# Nanobody mutations against a Priestia koreensis post-transcriptional regulator

The target, a post-transcriptional regulator from Priestia koreensis or one domain of it: MPMYEEDYKRLLPVIQSKVEEFKLFGYGHVEFEEIWSFLCNKKWKKEKAVPPLYQAVNDVLSTKISDVMNYMTMESFKSSASTKMSDLGDLSDLFS

The starting nanobody, numbered sequentially along its chain: EVQLVESGGGLVQAGGSLRLSCVASGIISIFSLLAWYRQPPGNERDWVATIPTTHETYADSVKGRFTVSRDNAKNTLYLQMNSLEPEDTATYYCWDHRNDIWGQGTLVTVSS

A model of the two together, with the target as the first chain:
Amino acid sequence: MPMYEEDYKRLLPVIQSKVEEFKLFGYGHVEFEEIWSFLCNKKWKKEKAVPPLYQAVNDVLSTKISDVMNYMTMESFKSSASTKMSDLGDLSDLFS
Amino acid sequence: EVQLVESGGGLVQAGGSLRLSCVASGIISIFSLLAWYRQPPGNERDWVATIPTTHETYADSVKGRFTVSRDNAKNTLYLQMNSLEPEDTATYYCWDHRNDIWGQGTLVTVSS
Repeated sequence: MPMYEEDYKRLLPVIQSKVEEFKLFGYGHVEFEEIWSFLCNKKWKKEKAVPPLYQAVNDVLSTKISDVMNYMTMESFKSSASTKMSDLGDLSDLFS
Repeated sequence: EVQLVESGGGLVQAGGSLRLSCVASGIISIFSLLAWYRQPPGNERDWVATIPTTHETYADSVKGRFTVSRDNAKNTLYLQMNSLEPEDTATYYCWDHRNDIWGQGTLVTVSS
């Protein structure tokens, strides 16, 4: 699997460790991608780059399942709301 | 089953721009890690860009010239390529990390 992004390469093992931790807690549907998305789009949203390695590792290790689940829920609602607005536009065509 | 289809490749003059699209058929999670790679003629496949990302997740050779973006409503990944150079000539592929699936590729040729 080609992994040329430096931040991805450095954090892969610790994020995978978190994936296994969440799996042991019964949250096997939270995979690498969900945690990575949470880190990039929520935890580090205001950062210009991934934090220095020691801080980034600490951020991953301190990530709570509730934070990731809340993030996933909010993003799913945003996506569903966007789809519903598009569907309303399509329905307006039916009333013509 | 998920399939990825790239489009938007073609012949372009150096200094020009192209926008590539990668449309997923099937269900792609809004949390998917997606990437663009390219394979120059006679060379190995090289990483270009990944999304979601921090601002420094482009290959050094394309930073400032290429932009990756995603439209979840259209299930589409984009690569905007500006200031194209002959060394950007390659077949461009999109990749889905979770499923380890590649598209068929779209050829970009940049003439000097």

Every structure here is computed, and every statement about binding comes from a predicted interface, not a measurement.

## 1. T50F and P52L

What is your best estimate: do T50F and P52L in CDR2 strengthen, weaken or preserve binding?

Result: They weaken it greatly, by this prediction. In the parent sequence, T50 has no stable contact, while P52 rests against target S37 and makes a backbone hydrogen bond to target W36. The variant cannot be placed reliably. Two larger side chains may crowd the interface, but their effects cannot be separated.

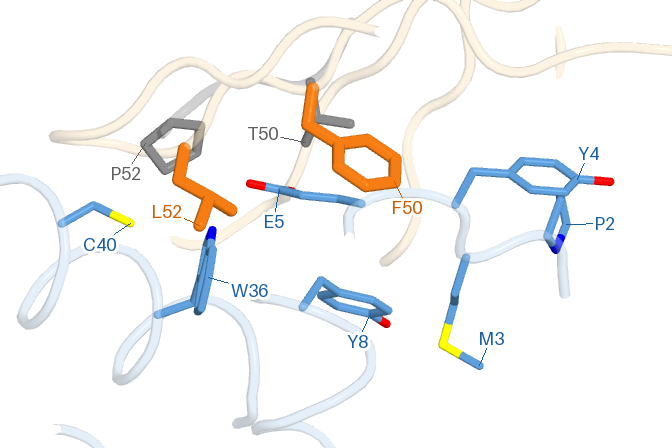
T50F and P52L laid onto the parent's pose near target Y4, W36 and C40, with old side chains gray, new ones orange and target residues blue. These views use one predicted model apiece and draw its polar contacts as dashes; the discussion ignores those that don't recur across predictions.

## 2. L33W

What is your verdict on L33W in CDR1: a help, a hindrance, or neither?

Result: A large predicted hindrance. The binder's L33 lies against target W36, and with tryptophan no dependable pose emerges. Both side chains are hydrophobic, so the likely trouble is fitting a double ring into a leucine's space.

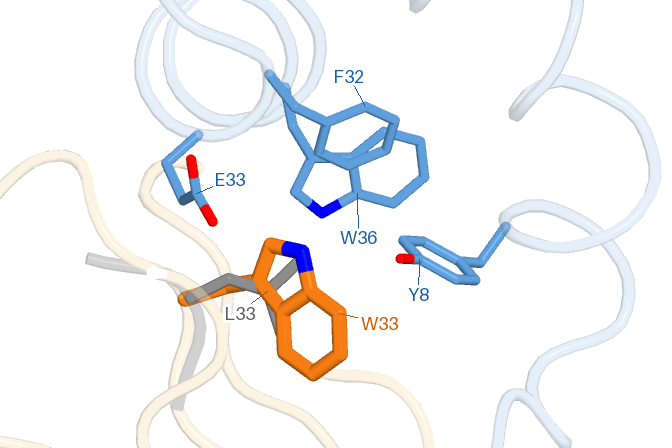
L33W laid onto the parent's pose beside target Y8, F32, E33 and W36.

## 3. H55S

Does the CDR2 variant H55S hold the target more tightly?

Result: Seemingly not; its predicted grip stays similar, and the parent sequence is kept. Histidine hydrogen-bonds to the backbone of target K48 and leans on K48 and A49, whereas serine only grazes K48. These loop contacts appear dispensable.

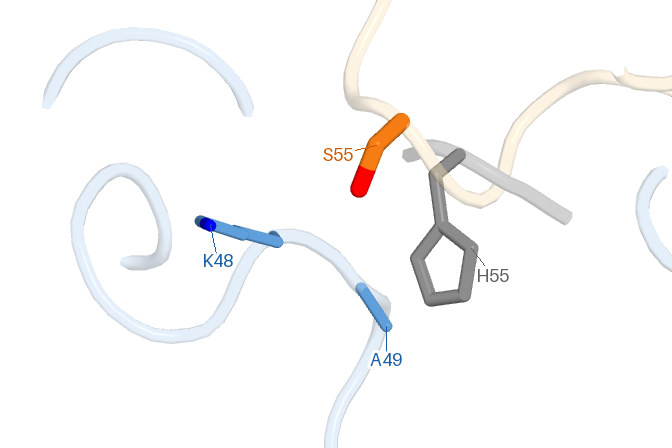
H55S beside target K48 and A49.

## 4. F31I

Would you expect F31I in CDR1 to strengthen, weaken or preserve binding?

Result: It weakens it sharply, by this estimate. The binder's F31 nestles among target E34, S37, Y71, M72 and E75. With isoleucine, the complex is no longer modelled with confidence. A shorter, branched side chain probably cannot cover the surface that the flat ring does.

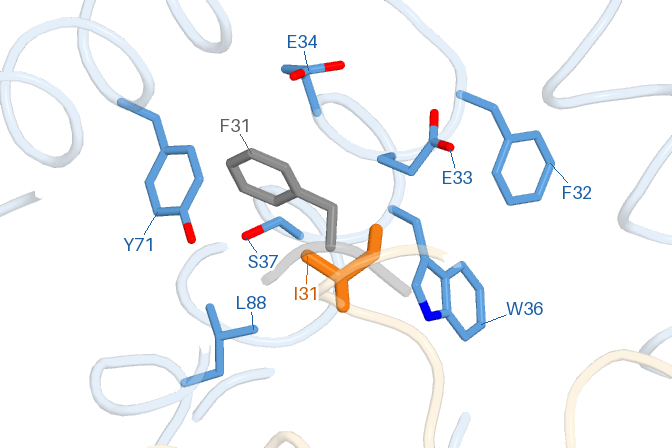
F31I near target E34, S37 and Y71.

## 5. R98A

Is R98A in CDR3 a help, a hindrance, or neither?

Result: A severe hindrance, as modelled. The binder's R98 forms salt bridges with target E31, E33 and E34, and its backbone hydrogen-bonds to E33. Alanine offers this acidic cluster neither charge nor reach, which plausibly explains why no reliable pose remains.

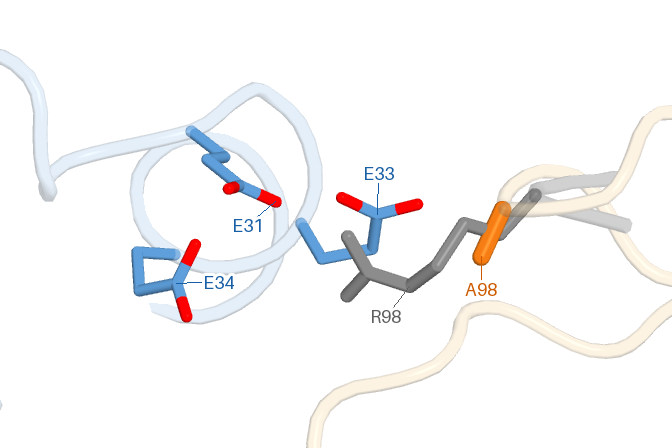
R98A facing target E31, E33 and E34.

## 6. S32P

Does S32P in CDR1 tighten the hold on the target?

Result: Seemingly not; the predicted grip loosens drastically. The binder's S32 has no lasting target contact, so lost contacts cannot explain the variant's uncertain placement. Proline restricts the backbone and may distort the loop between binder F31 and L33.

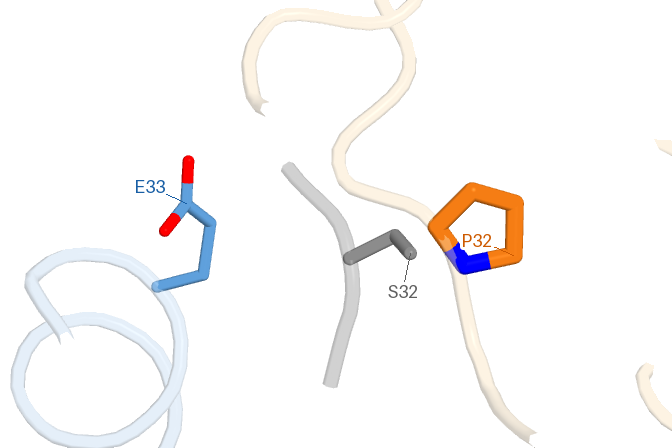
S32P laid onto the parent's pose near target E33.

## 7. S29G and H97N

Do S29G in CDR1 and H97N in CDR3 strengthen, weaken or preserve binding?

Result: They weaken it greatly, by this estimate, leaving no trustworthy pose. The binder's S29 only brushes target E34, but H97 sits against target M1, Y8, F32 and E33 and hydrogen-bonds to Y8 and E33. Losing that ring is the likelier cause, although neither mutation is tested alone.

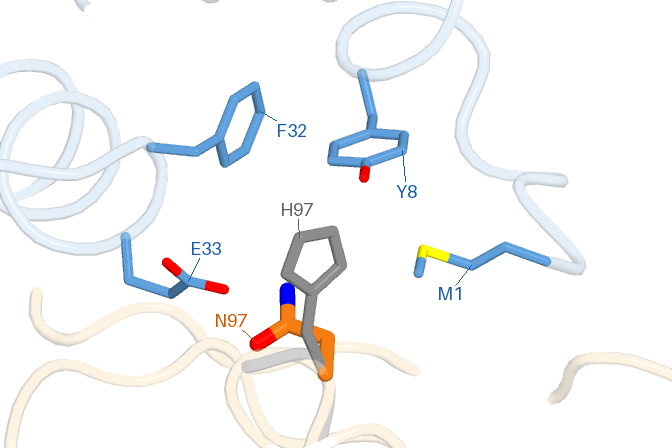
H97N laid onto the parent's pose among target M1, Y8, F32 and E33.

## 8. P52L and T53A

How would you judge P52L with T53A in CDR2: help, hindrance, or neither?

Result: A plain predicted hindrance. Leucine lies against target W36 and S37, and the backbone hydrogen bond moves from target W36 to N41. Position 53 makes only glancing contacts before and after.

Binder T54 gains a hydrogen bond to target N41, H55 reaches target C40, and W47 trades target Y4 for M3. However, binder F31 loses target S37 and L33 loses target W36. The CDR1 losses may outweigh the gains, though neither mutation can be singled out.

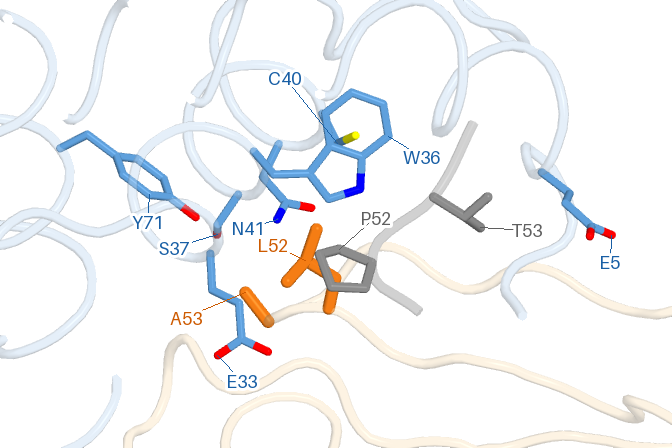
P52L and T53A near target W36, S37 and N41.

## 9. S32L

Does the CDR1 variant S32L grip more tightly?

Result: Seemingly not; its predicted grip is far looser, with no convincing pose. Again, the binder's serine has no regular contact to lose. Taken with S32P, this suggests that the position has little room for bulk or backbone strain.

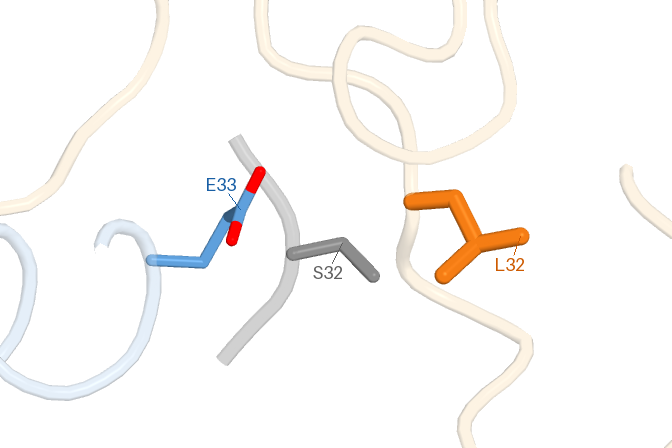
S32L laid onto the parent's pose near target E33.

## 10. T54G

What do you estimate for T54G in CDR2: stronger, weaker or preserved binding?

Result: Plainly weaker, by this prediction. Threonine skims target C40, A49 and V50, while glycine skims only target N41. Binder H55 moves its hydrogen bond from the backbone of target K48 to that of C40, and binder P52 loses target S37. Glycine's flexibility may let the loop settle less favorably.

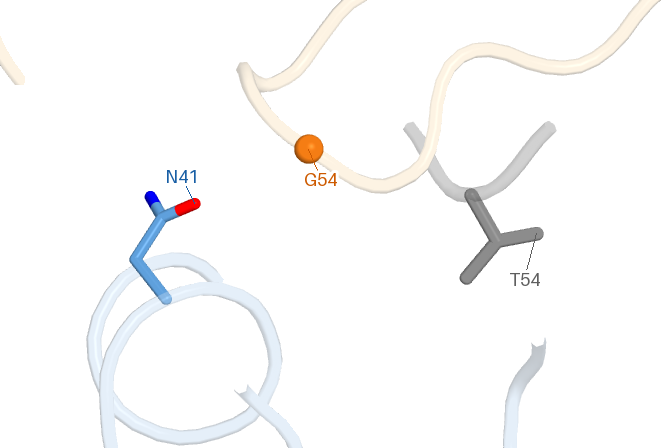
T54G near target N41, with the old binder laid onto the new pose.

## 11. F31R

Your verdict on F31R in CDR1: help, hindrance, or neither?

Result: A major predicted hindrance. Arginine might pair with target E34 or E75, yet the variant finds no credible pose. Since isoleucine also fails here, the site probably favors an aromatic face against target Y71 and M72.

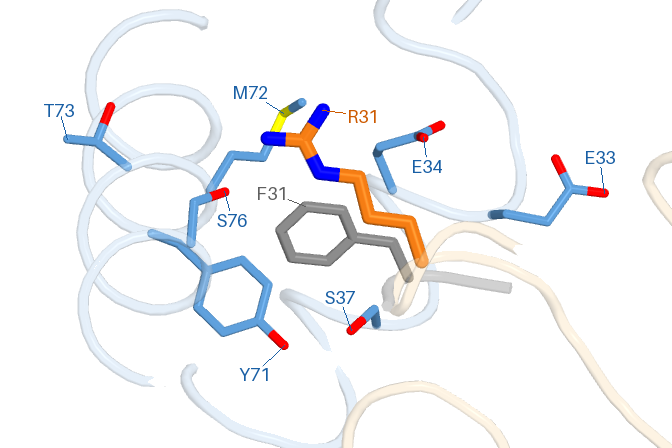
F31R laid onto the parent's pose near target E34, S37, Y71 and M72.

## 12. S29R and H55A

Does the variant with S29R in CDR1 and H55A in CDR2 hold on more tightly?

Result: Seemingly not; its predicted grip plainly loosens. Arginine forms no persistent contact where serine brushed target E34. Alanine gives up histidine's contacts with target K48 and A49, and binder W47 loses target Y4. H55S sheds similar loop contacts without penalty, so the cause remains unclear.

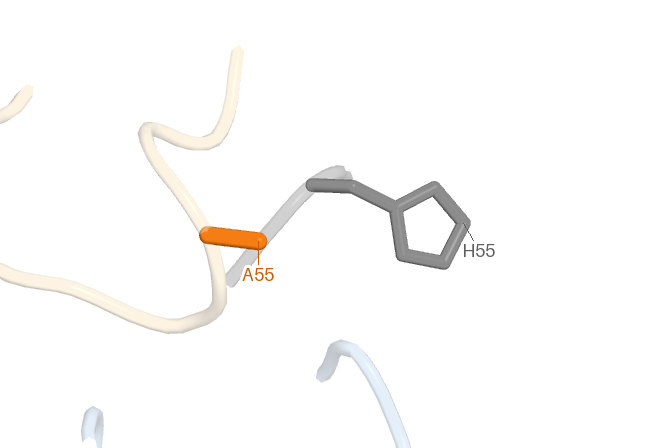
H55A, with the old binder laid onto the new pose and no target residue close enough to draw.

## 13. R98F

Should R98F in CDR3 strengthen, weaken or preserve binding?

Result: It weakens it greatly, by this estimate, and the pose becomes unreliable. Phenylalanine is large but cannot form arginine's salt bridges to target E31, E33 and E34. Alongside R98A, this suggests that charge matters more than bulk.

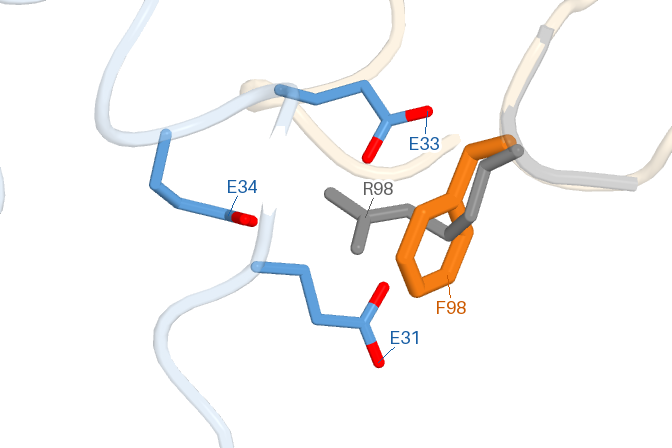
R98F laid onto the parent's pose facing target E31, E33 and E34.

## 14. P52V

Would you call P52V in CDR2 a help, a hindrance, or neither?

Result: A clear predicted help, and this design becomes the parent sequence. The pose shifts, with valine resting against target W36 and S37 and the backbone hydrogen bond passing from W36 to N41. Binder T53 now hydrogen-bonds to target S37, T54 does so to target N41, and H55 leaves target K48 for C40. Binder W47 loses target Y4.

Leucine makes similar contacts in design 8, which fares worse but also removes T53's hydroxyl. Valine's compactness, the retained threonine, or both may explain the difference.

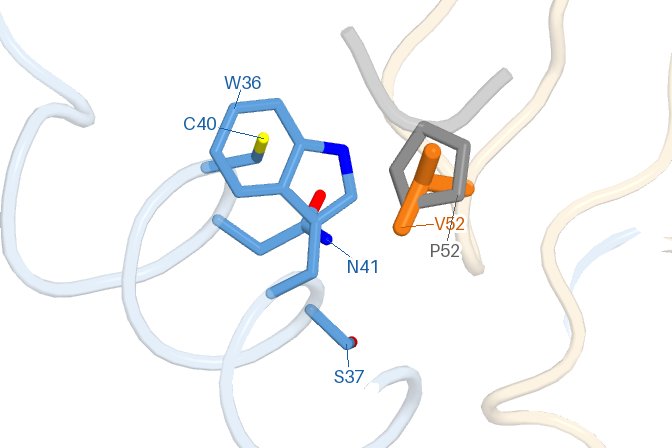
P52V beside target W36, S37, C40 and N41.

## 15. L33I

Does adding L33I in CDR1 tighten the grip?

Result: Seemingly yes; predicted binding plainly improves, and L33I joins P52V in the parent sequence. In the shifted pose, leucine only grazes target F32, E33 and W36, whereas isoleucine fits against all three. Given tryptophan's earlier result, the site seems to reward the right shape over extra volume.

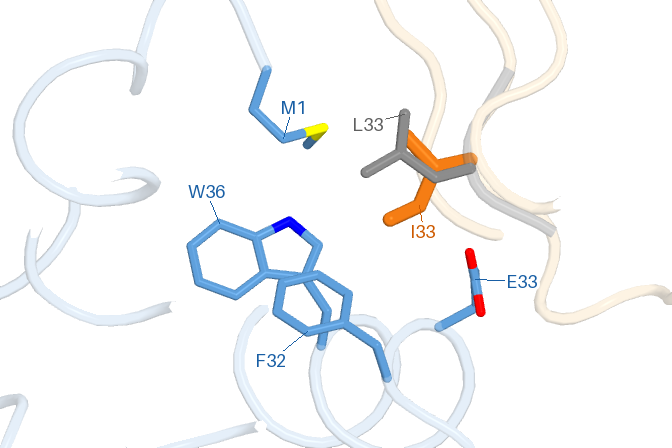
L33I beside target F32, E33 and W36.

## 16. R98P

Does R98P in CDR3 strengthen, weaken or preserve binding?

Result: It weakens it severely, by this prediction, and no dependable pose is found. Proline removes the charge that pairs with target E31, E33 and E34, and it cannot donate a backbone hydrogen bond. Lost charge is the explanation that also fits alanine and phenylalanine.

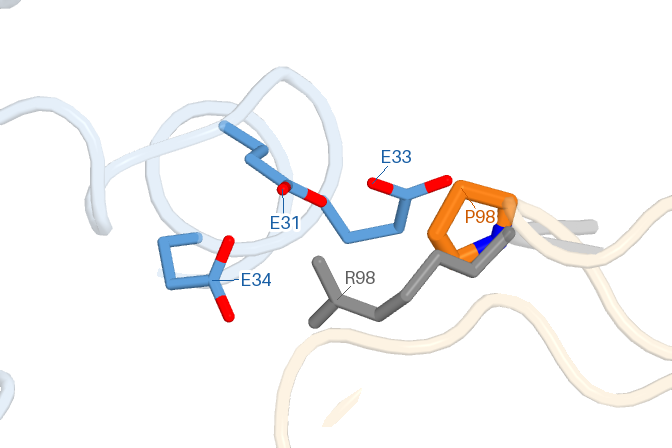
R98P laid onto the parent's pose facing target E31, E33 and E34.

## 17. E56K

Is E56K in CDR2 a help, a hindrance, or neither?

Result: Neither, really, as modelled, so the binder keeps E56. Neither glutamate nor lysine stays in touch with the target, which probably explains why reversing the charge matters so little.

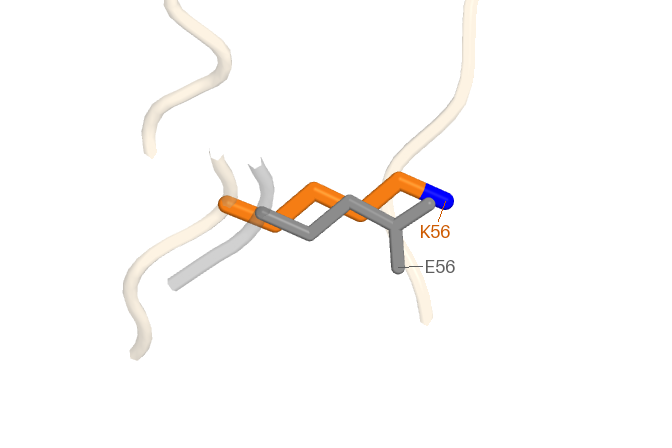
E56K, with no target residue close enough to draw.

## 18. S32A and T54N

Does the variant with S32A in CDR1 and T54N in CDR2 hold on more tightly?

Result: Seemingly yes; its predicted grip is plainly tighter, and both mutations are kept. Alanine, like serine, makes no sustained contact. Asparagine hydrogen-bonds to target N41 through its backbone, replacing threonine's bond to that residue. Binder T50 now meets target M3, and W95 meets target P2. A subtle reseating may be responsible, but neither mutation can take the credit alone.

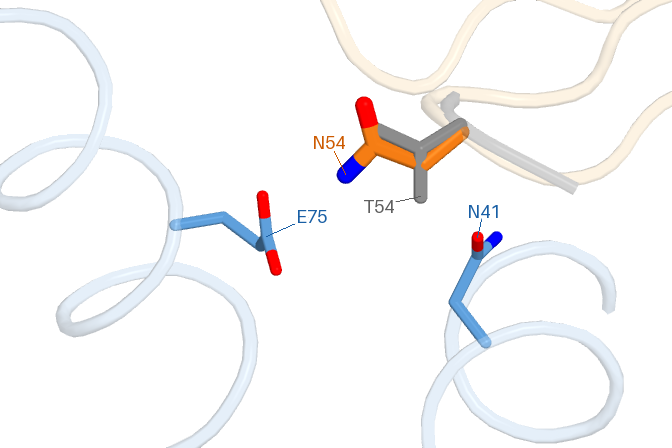
T54N near target N41 and E75.

## What this target wants

The best design carries S32A, L33I, P52V and T54N. It is predicted to bind far better than the start, with a confidently modelled interface.

Its sequence: EVQLVESGGGLVQAGGSLRLSCVASGIISIFAILAWYRQPPGNERDWVATIVTNHETYADSVKGRFTVSRDNAKNTLYLQMNSLEPEDTATYYCWDHRNDIWGQGTLVTVSS

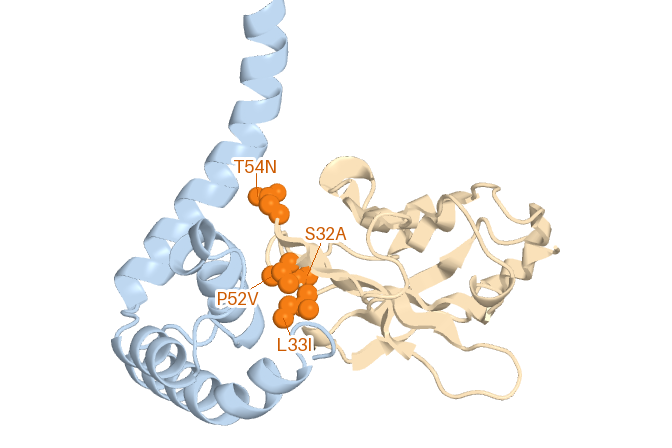
The final complex, with the target pale blue, the binder pale orange and the side chains that differ from the start as orange spheres.

The predictions favor an arginine at binder position 98 for the acidic cluster of target E31, E33 and E34, and phenylalanine at binder position 31 against target Y71, M72 and their neighbors. Binder H97, which hydrogen-bonds to target Y8 and E33, also looks worth keeping, though it is never mutated alone.

Around target W36, they favor compact, branched hydrophobic side chains: isoleucine at binder position 33 and valine at 52. Binder T53 offers a hydroxyl to target S37, while the backbone at 52, 54 and 55 engages target N41. Binder Y37, W47, T50, T57 and W95 cover the target's N-terminal stretch from P2 to Y4. Position 32 of the binder is best kept small, while 56 tolerates either charge and 55 tolerates serine in the starting pose.

The predictions argue against removing the binder's charge at 98 or its ring at 31, and against tryptophan at 33, proline or leucine at 32, and glycine at 54.